Designing a nanobody against an Escherichia coli lysozyme

A glutamate sits on a loop of this Escherichia coli lysozyme, and the starting nanobody meets it with an arginine, a leucine and a phenylalanine. Every structure and outcome described here comes from computation, and none has been measured.

Target sequence: ATKYKVHTDIAGVSTVCEGITGPDVIKGKTYTRSECDALLAKHIQVAKRVVDSKIKVAVPDTFRASMYSFTFNVGGGAYSGSTMLKLTNQGRLREACEQLYRWTYYR

Starting nanobody: QVQLQESGGGLVQPGGSLRLSCAASGFIASIILMRWYRQAPGEEREFVAFIRVFNGITNYADSVKGRFTISRDNGKNTLYLQMNSLKPEDTAVYFCVAILVSATSSWGQGTQVTVSS

Computed backbone of the complex, before any changes:
Amino acid sequence: ATKYKVHTDIAGVSTVCEGITGPDVIKGKTYTRSECDALLAKHIQVAKRVVDSKIKVAVPDTFRASMYSFTFNVGGGAYSGSTMLKLTNQGRLREACEQLYRWTYYR
Amino acid sequence: QVQLQESGGGLVQPGGSLRLSCAASGFIASIILMRWYRQAPGEEREFVAFIRVFNGITNYADSVKGRFTISRDNGKNTLYLQMNSLKPEDTAVYFCVAILVSATSSWGQGTQVTVSS
């Protein structure tokens, strides 16, 4: 079975699994696939909690899922300060979606 | 729903190269990261590489590091695996996998890579 070791990026940030950082990362620990999946699920839930706390209007489920995906990838701080969130809370959902149009880094 | 279609597998001699492709369609905005897995006959599926879709962070299994490169085409919703310096031990069915915001995964059907003289 595949084992996942903590590594340090060029900036000195301890990273494991699929790019997990922060206090959950224990330097020197070797992680199993199951442990990596649990961390992934935990970090998805953090992203969901941030999105749900910041959206102040009713939005379609598919729109909300897109915000979760964006927030997981860019982080809660980036989402909270985004034009995407501002537009969302003004009810301008189509314009907010245009911020996600590209599949690459800024959906 | 997200659909994945792999291509680019085949028969290649040791030391050769192949590039696998994975075309994503459907609700691609729900994808949070993508992986390549492989499975040789009689063995468990093995992680090969991942990429996060928005910031491009990647990593690789030790067995392929330095030889394989995961990448994406920004305009075509396509994931790639460039495989260089191929060895017989790389023989496997290679699967493209998308991890969705629902914490579930969507899998392609796989593409066979055979490394043999």
């Amino acid at each position: 079975a595949t084992k996942y070791k903590v590594h340090t990026d060029i900036a000195g940030v301890s990273t494991v699994c699929e790019g997990i950082t922060g206090p959950d990362v224990i330097k020197g620990k070797t992680y199993t696939r199951s442990e990596c999946d649990a961390l992934l699920a935990k970090h998805i839930q953090v992203a969901k909690r941030v999105v749900d706390s910041k959206i102040k209007v009713a939005v379609p489920d598919t729109f909300r899922a897109s915000m979760y995906s964006f927030t997981f990838n860019v982080g809660g701080g980036a989402y909270s300060g985004s034009t995407m969130l501002k537009l969302t809370n003004q009810g301008r959902l189509r314009e907010a979606c245009e911020q996600l149009y590209r599949w690459t880094y800024y959906r | 729903q997200v659909q994945l279609q792999e291509s680019g597998g085949g028969l290649v001699q040791p030391g050769g190269s192949l590039r696998l492709s994975c075309a994503a369609s459907g609700f691609i905005a729900s994808i949070i990261l993508m992986r390549w897995y492989r499975q040789a006959p009689g063995e468990e599926r093995e992680f090969v590489a991942f990429i996060r879709v928005f910031n491009g962070i990647t990593n690789y299994a030790d067995s392929v590091k330095g030889r394989f490169t995961i990448s994406r085409d920004n305009g075509k919703n396509t994931l790639y695996l460039q495989m260089n310096s191929l060895k017989p031990e790389d023989t496997a069915v290679y699967f493209c996998v998308a991890i969705l915001v629902s914490a579930t995964s969507s899998w392609g059907q796989g593409t066979q890579v055979t490394v043999s003289s």

Numbering runs sequentially along each chain, without an antibody scheme. The glutamate is the target's E18. Each round makes replacements in the binder's best design so far and compares the result with it.

Problem: In round 1, F27Y adds a hydroxyl to a CDR1 ring that rests on target T62. What does it do?

Solution: The modelled interaction stays about the same, and F27 remains. Tyrosine keeps the T62 contact and hydrogen-bonds to the backbone of target D61, perhaps only repaying the cost of taking its hydroxyl out of water.

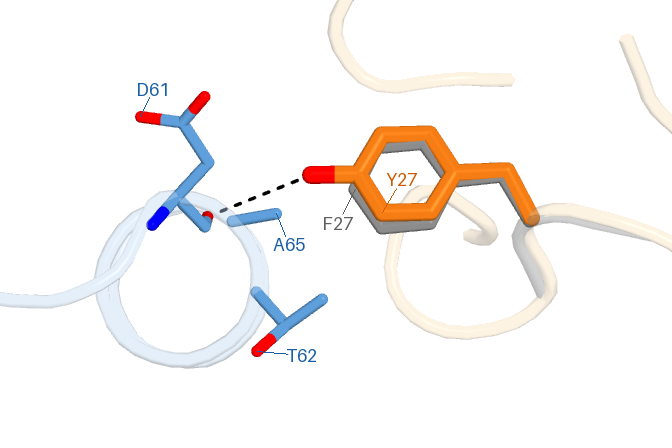
F27Y near target D61, T62 and A65, with the old binder laid onto the new pose; the old side chain is gray, the new one orange and the target blue. Throughout, dashed lines are the polar contacts of just the one model drawn; only those that persist from model to model count as bonds in the text.

Problem: Round 2 combines I32V and I57R. In CDR1, I32 lies against target I44, S69 and F72, and its backbone hydrogen-bonds to N73. In CDR2, I57 grazes target G19. How does the pair fare?

Solution: It is expected to help, and both replacements carry forward. V32 gives up I44 but keeps the other contacts, R57 forms a salt bridge with target D9, and binder L33 gains contact with target F72. The charge pair is a plausible cause, though the credit cannot be divided.

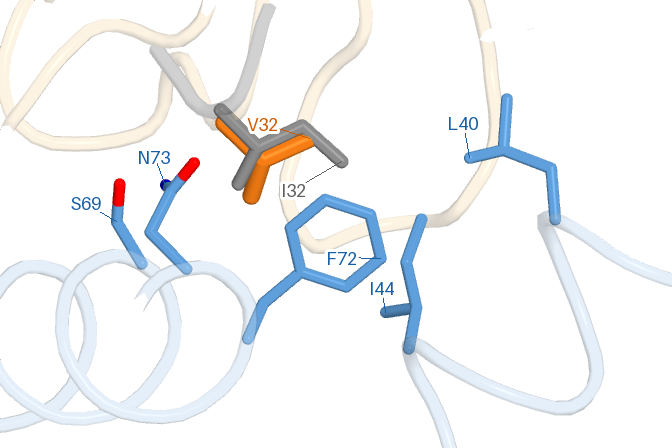
I32V among target L40, I44, S69, F72 and N73.

Problem: Round 3 tries R57E, reversing the charge of the residue paired with target D9. What follows?

Solution: The modelled interaction gets weaker, so R57 stays. Glutamate loses the salt bridge and only brushes target T15 and G19. This lone replacement suggests that a positive side chain suits the acidic D9.

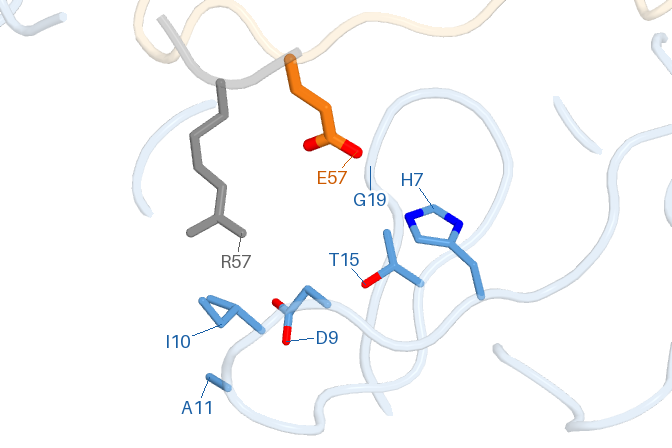
R57E beside target H7, D9, I10, A11, T15 and G19.

Problem: N59S, in round 4, shortens a CDR2 residue that lightly touches target H7. Does it matter?

Solution: Predicted binding hardly moves, and N59 stays. Serine finds no lasting contact, and binder L33 slips off target F72. Neither lost contact seems to bear much weight here.

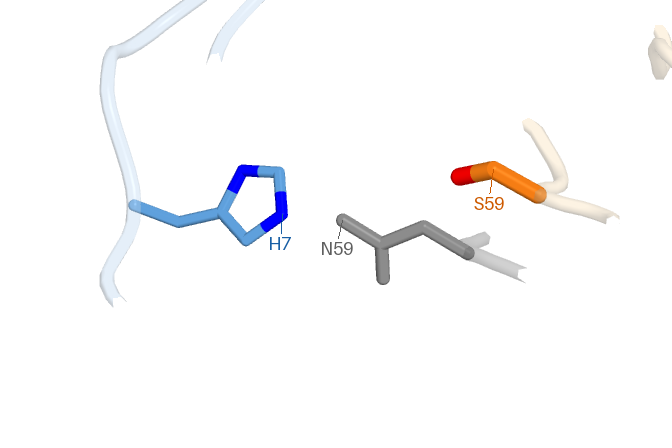
N59S near target H7.

Problem: Round 5 makes R35G and F54G. In CDR1, R35 forms a salt bridge with target E18, close to the like-charged R33. In CDR2, F54 nestles among target S69, F70, N73, L100 and T104. What happens without these side chains?

Solution: The result is a predicted loss, and both are retained. G35 has no stable contact, while G54 just skims target N73, W103 and T104. Losing the charge pair, emptying the pocket or loosening the backbone could each contribute.

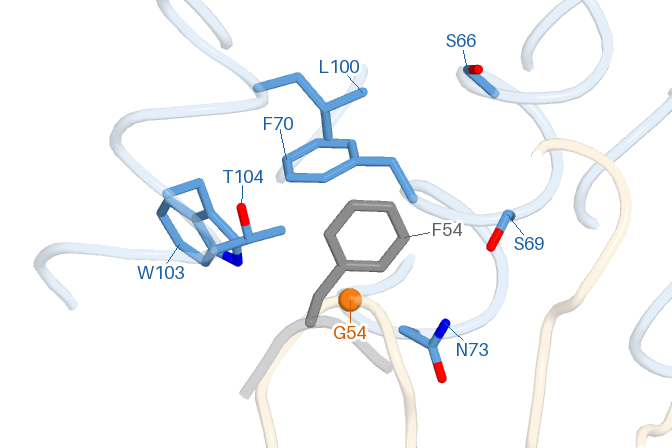
F54G amid target S66, S69, F70, N73, L100, W103 and T104.

Problem: Round 6 returns to F27Y, with the binder's ring now resting on target A65 as well as T62. What is the answer in this setting?

Solution: Again there is no clear predicted change, and F27 stays. Tyrosine holds both contacts and bonds to the target's D61 backbone, so either ring appears to serve.

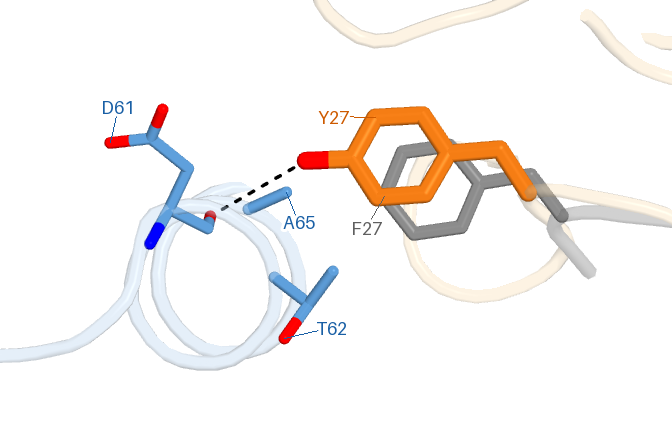
F27Y alongside target D61, T62 and A65.

Problem: Round 7 pairs R35Y with F50L. Both old residues meet target E18, R35 through its salt bridge and F50, in CDR2, through packing. How does E18 take to the new pair?

Solution: The modelled interaction gets much weaker, and the pair is dropped. Y35 and L50 both lie against E18, but neither offsets its charge. Covering a carboxylate while removing its partner is probably costly, although the smaller side chain at 50 may share the blame.

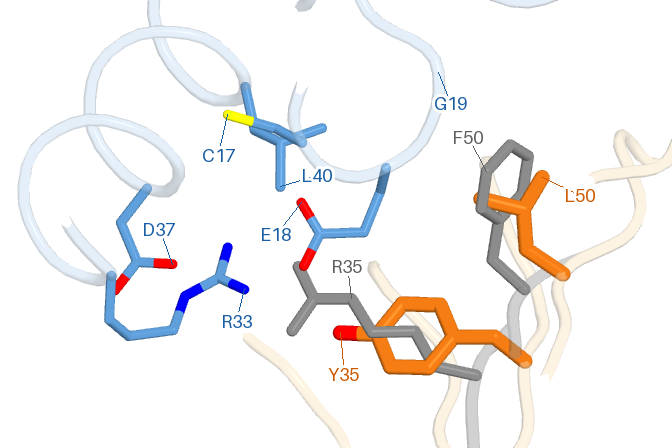
R35Y and F50L around target C17, E18, G19, R33, D37 and L40.

Problem: S30A, in round 8, removes a hydroxyl from a CDR1 residue that grazes target A65. What is the effect?

Solution: The prediction is essentially level, so S30 remains. Alanine touches A65 just as lightly, suggesting the hydroxyl does little for binding. Binder L33 again loses target F72 without evident cost.

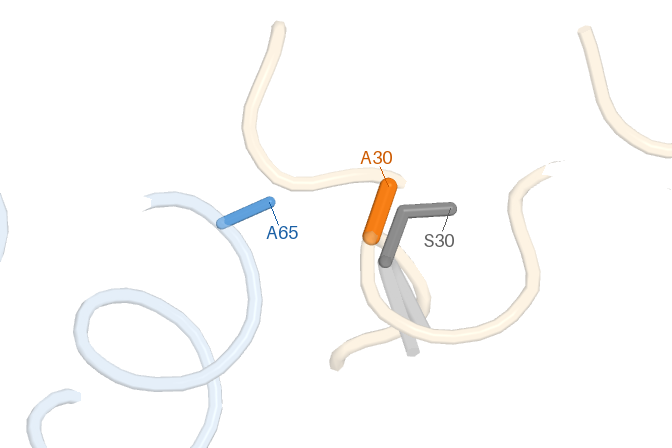
S30A next to target A65.

Problem: Round 9 combines F50L with R52H in CDR2. F50 leans on target E18, and R52 on target N73. Which way does it go?

Solution: This is expected to hurt, and neither is kept. L50 and H52 both contact E18, with H52 bonding to its backbone, and binder N59 bonds to the backbone of target C17. However, binder V32 loses its backbone bond to N73. The shorter histidine may leave the N73 region less well supported, but F50L clouds that reading.

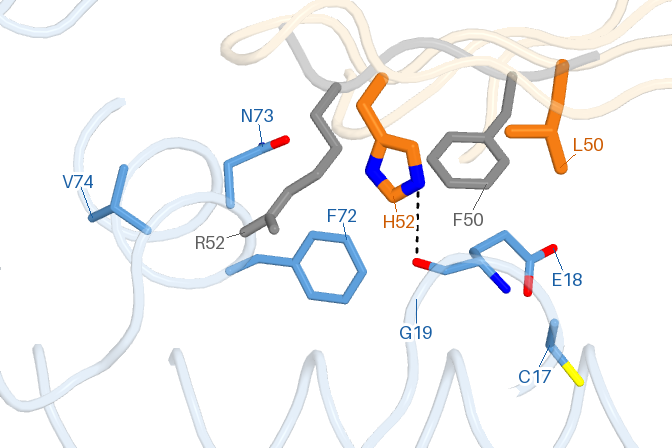
R52H and F50L with target C17, E18, G19, F72, N73 and V74.

Problem: Round 10 makes V32L and R52K. V32 sits on target S69 and F72 with a backbone bond to N73, which R52 also touches. How do these conservative replacements fare?

Solution: They bring a predicted loss and are set aside. L32 reaches target I44 but loses the N73 bond, and K52 scarcely meets N73. Target S69 also loses its bond to the backbone of binder I31 and its contact with binder F54. Leucine's different branching may displace CDR1, or lysine may lack the flat end that lets arginine pack.

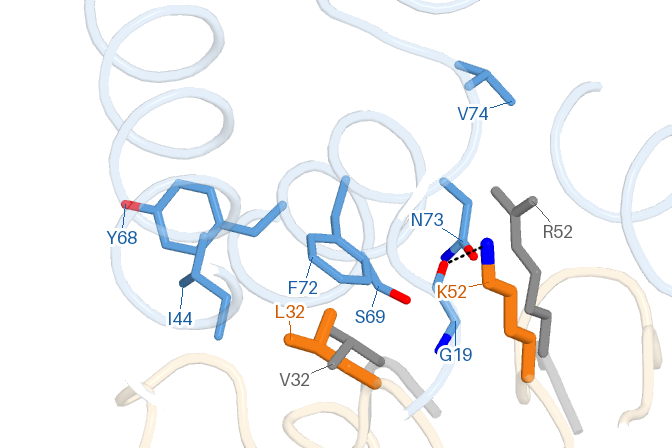
V32L and R52K among target G19, I44, Y68, S69, F72, N73 and V74.

Problem: Round 11 tries F54H and L100A. F54 fills the pocket of target S69, F70, N73, L100 and T104, while the binder's own L100, in CDR3, brushes target I44. What results?

Solution: Modelled binding is about as before, and the pair is not adopted. H54 keeps most of the packing and hydrogen-bonds to target S69 and T104. Binder A100 still brushes I44, and the backbone of binder N55 bonds to target R107. The pocket seems to accept a polar ring, though the two replacements could be offsetting each other.

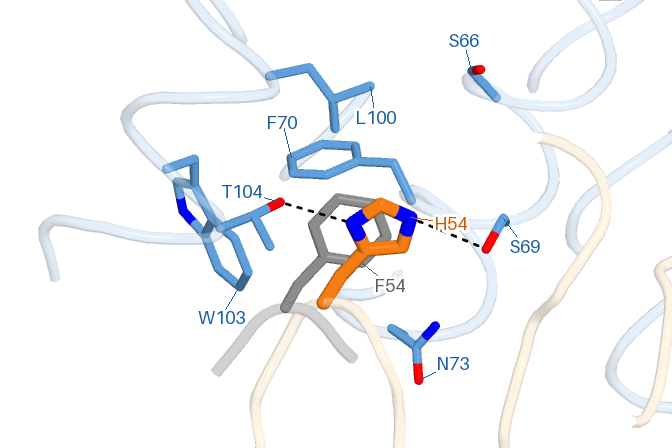
F54H within target S66, S69, F70, N73, L100, W103 and T104.

Problem: Round 12 brings R52Y and R57S. R52 lies on target N73, and R57 pairs with target D9. What comes of exchanging both arginines?

Solution: The modelled interaction weakens, so both stay. Y52 packs against target E18 and F72 and bonds to the E18 backbone, but S57 has no lasting partner. Binder V32 loses its bond to N73, and binder L33 leaves F72. The missing D9 bridge fits round 3, and the missing N73 bond echoes rounds 9 and 10.

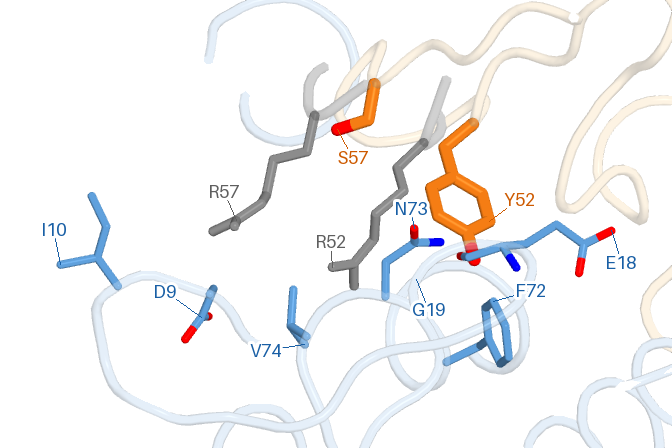
R52Y and R57S near target D9, I10, E18, G19, F72, N73 and V74.

Problem: Round 13 joins L33Q to F50L. In CDR1, L33 touches target E18, L40 and F72, and F50 also rests on E18. What does this combination do?

Solution: A predicted loss follows, and it is discarded. Q33 only skims E18 and L40, L50 remains on E18, and binder framework residue F47 loses target Y4. A polar amide probably suits the greasy L40 and F72 poorly. Still, every design containing F50L has fared worse, so glutamine cannot be singled out.

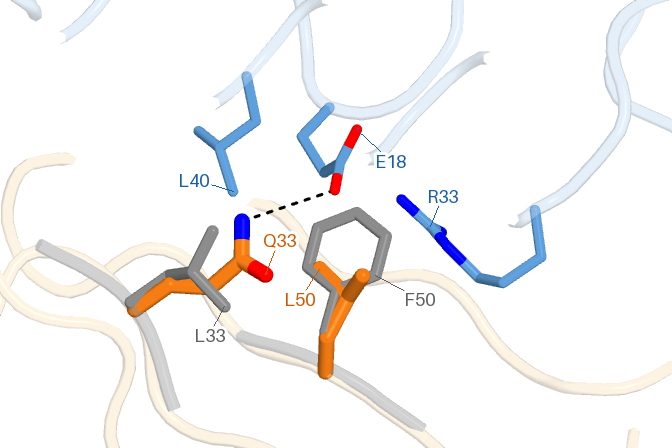
L33Q and F50L by target E18, R33 and L40, with the old binder laid onto the new pose.

Problem: Round 14 makes F54H with N55S. F54 occupies its pocket between target S69, F70, N73, L100 and T104, and its CDR2 neighbor N55 grazes N73. How does this pairing fare?

Solution: The modelled interaction gets stronger, and both carry forward. H54 again bonds to S69 and T104, S55 lightly touches target N73 and W103, and binder F27 gains target D61. Histidine plausibly suits a pocket lined with both hydroxyls and nonpolar groups. Since it made the same bonds in round 11 without a net benefit, serine or the retained binder L100 may matter too.

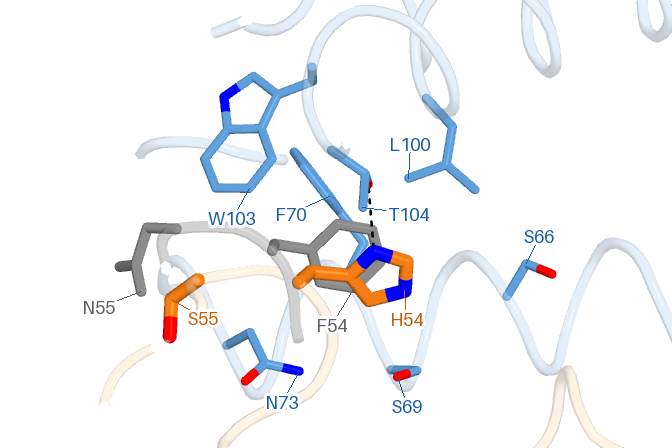
F54H and N55S beside target S66, S69, F70, N73, L100, W103 and T104.

Problem: In round 15, L33P places proline where binder leucine meets target E18, L40 and F72. What is the consequence?

Solution: It is expected to hurt badly, and L33 stays. The variant has no reliable modelled pose, so its contacts cannot be read. Proline restricts the backbone and lacks an amide hydrogen, which may distort this end of CDR1.

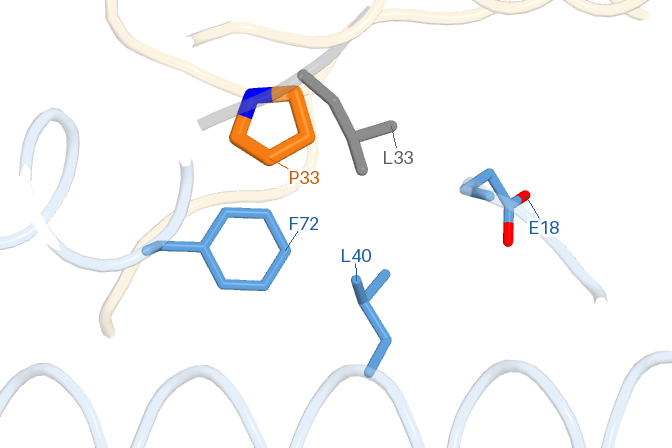
L33P near target E18, L40 and F72, with the variant laid onto the earlier design's pose.

Problem: Round 16 tries V53T, exchanging a methyl for a hydroxyl on a CDR2 residue that brushes target S69, N73 and T104. Does the prediction shift?

Solution: Yes, there is a predicted gain, and T53 is carried forward. It makes the same light contacts, while binder L33 loses target L40. Threonine may sit more comfortably among polar neighbors, but the contacts do not explain the result.

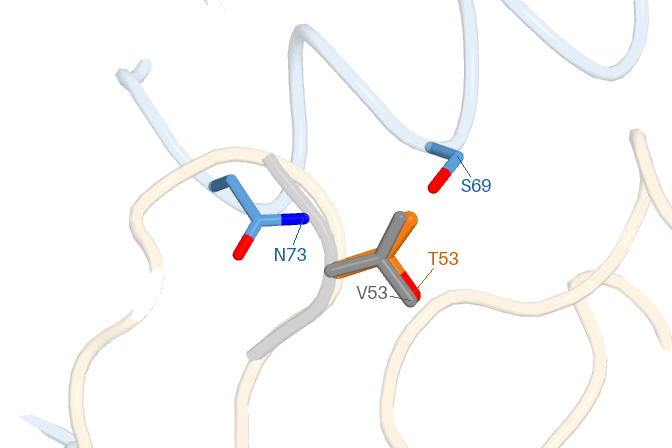
V53T near target S69 and N73.

Problem: Round 17 makes S102T and S105T in CDR3. S102 grazes target K48, and S105 has no regular target contact. What do the added methyl groups do?

Solution: They are expected to hurt and are left out. The threonines engage the target no more than the serines did. Elsewhere, binder E44 bonds to the backbone of target A1 and binder H54 gains target W103, while binder F27, A29 and R52 lose target D61, T62 and G19, respectively. A shifted pose may be responsible, but local contacts offer no explanation.

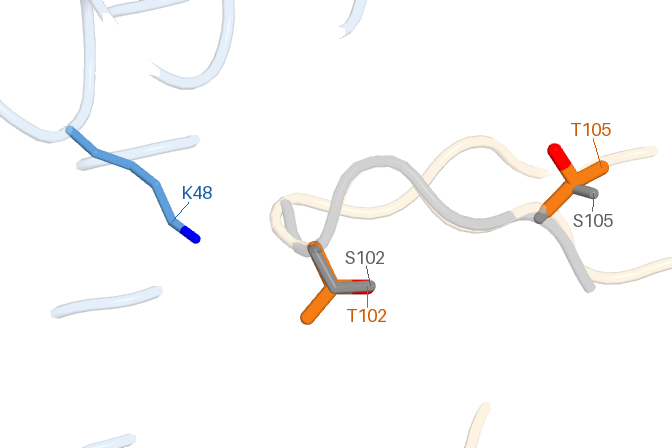
S102T and S105T with target K48.

Problem: T104R, in round 18, puts a positive charge at a binder CDR3 position with no steady partner on the target. What changes?

Solution: Predicted binding is much the same, and threonine stays. Arginine finds no partner either, so added charge by itself seems to offer nothing here.

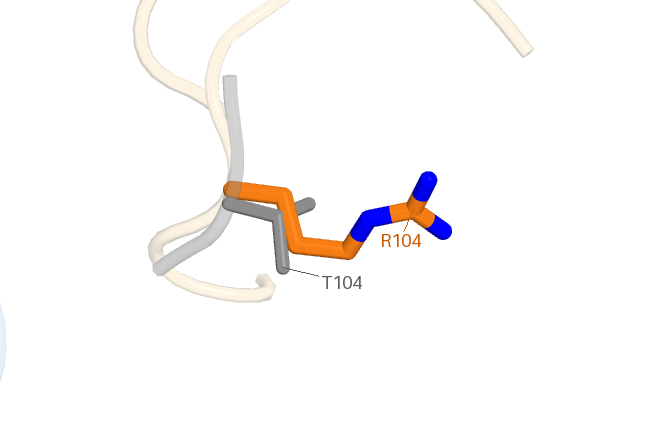
T104R, with no target residue close enough to be drawn.

The best design overall is the one from round 16, carrying I32V, V53T, F54H, N55S and I57R. It shows a large predicted gain over the start, and its interface is modelled with confidence.

Final nanobody: QVQLQESGGGLVQPGGSLRLSCAASGFIASIVLMRWYRQAPGEEREFVAFIRTHSGRTNYADSVKGRFTISRDNGKNTLYLQMNSLKPEDTAVYFCVAILVSATSSWGQGTQVTVSS

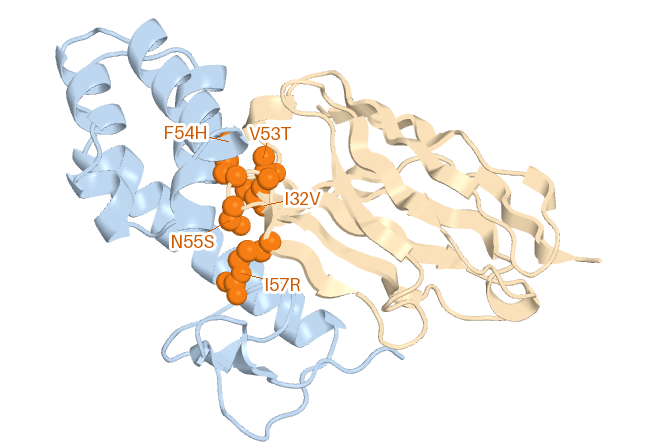
The whole final complex, with the target pale blue, the binder pale orange and side chains that differ from the start as orange spheres.

The predictions favor a binder that answers this target's acidic residues with positive charge: R57 for target D9, and R35 for target E18 and D37. Around E18 they favor keeping the binder's nonpolar L33 and aromatic F50, although position 50 was never changed alone.

Along the target helix bearing S69, F72 and N73, they favor a compact valine at binder position 32, arginine at 52 and the backbone bond from binder I31 to S69. The adjoining pocket suits a ring at binder position 54, with histidine able to bond to target S69 and T104, flanked by the small polar T53 and S55. Binder position 27 takes phenylalanine or tyrosine, while the replacements tried at 30, 59 and 104 make little predicted difference.

The predictions argue most directly against proline at binder position 33 and negative charge at 57. From combined replacements, they also caution against removing the charge at 35, emptying the pocket at 54, replacing R52 or placing threonines at both 102 and 105.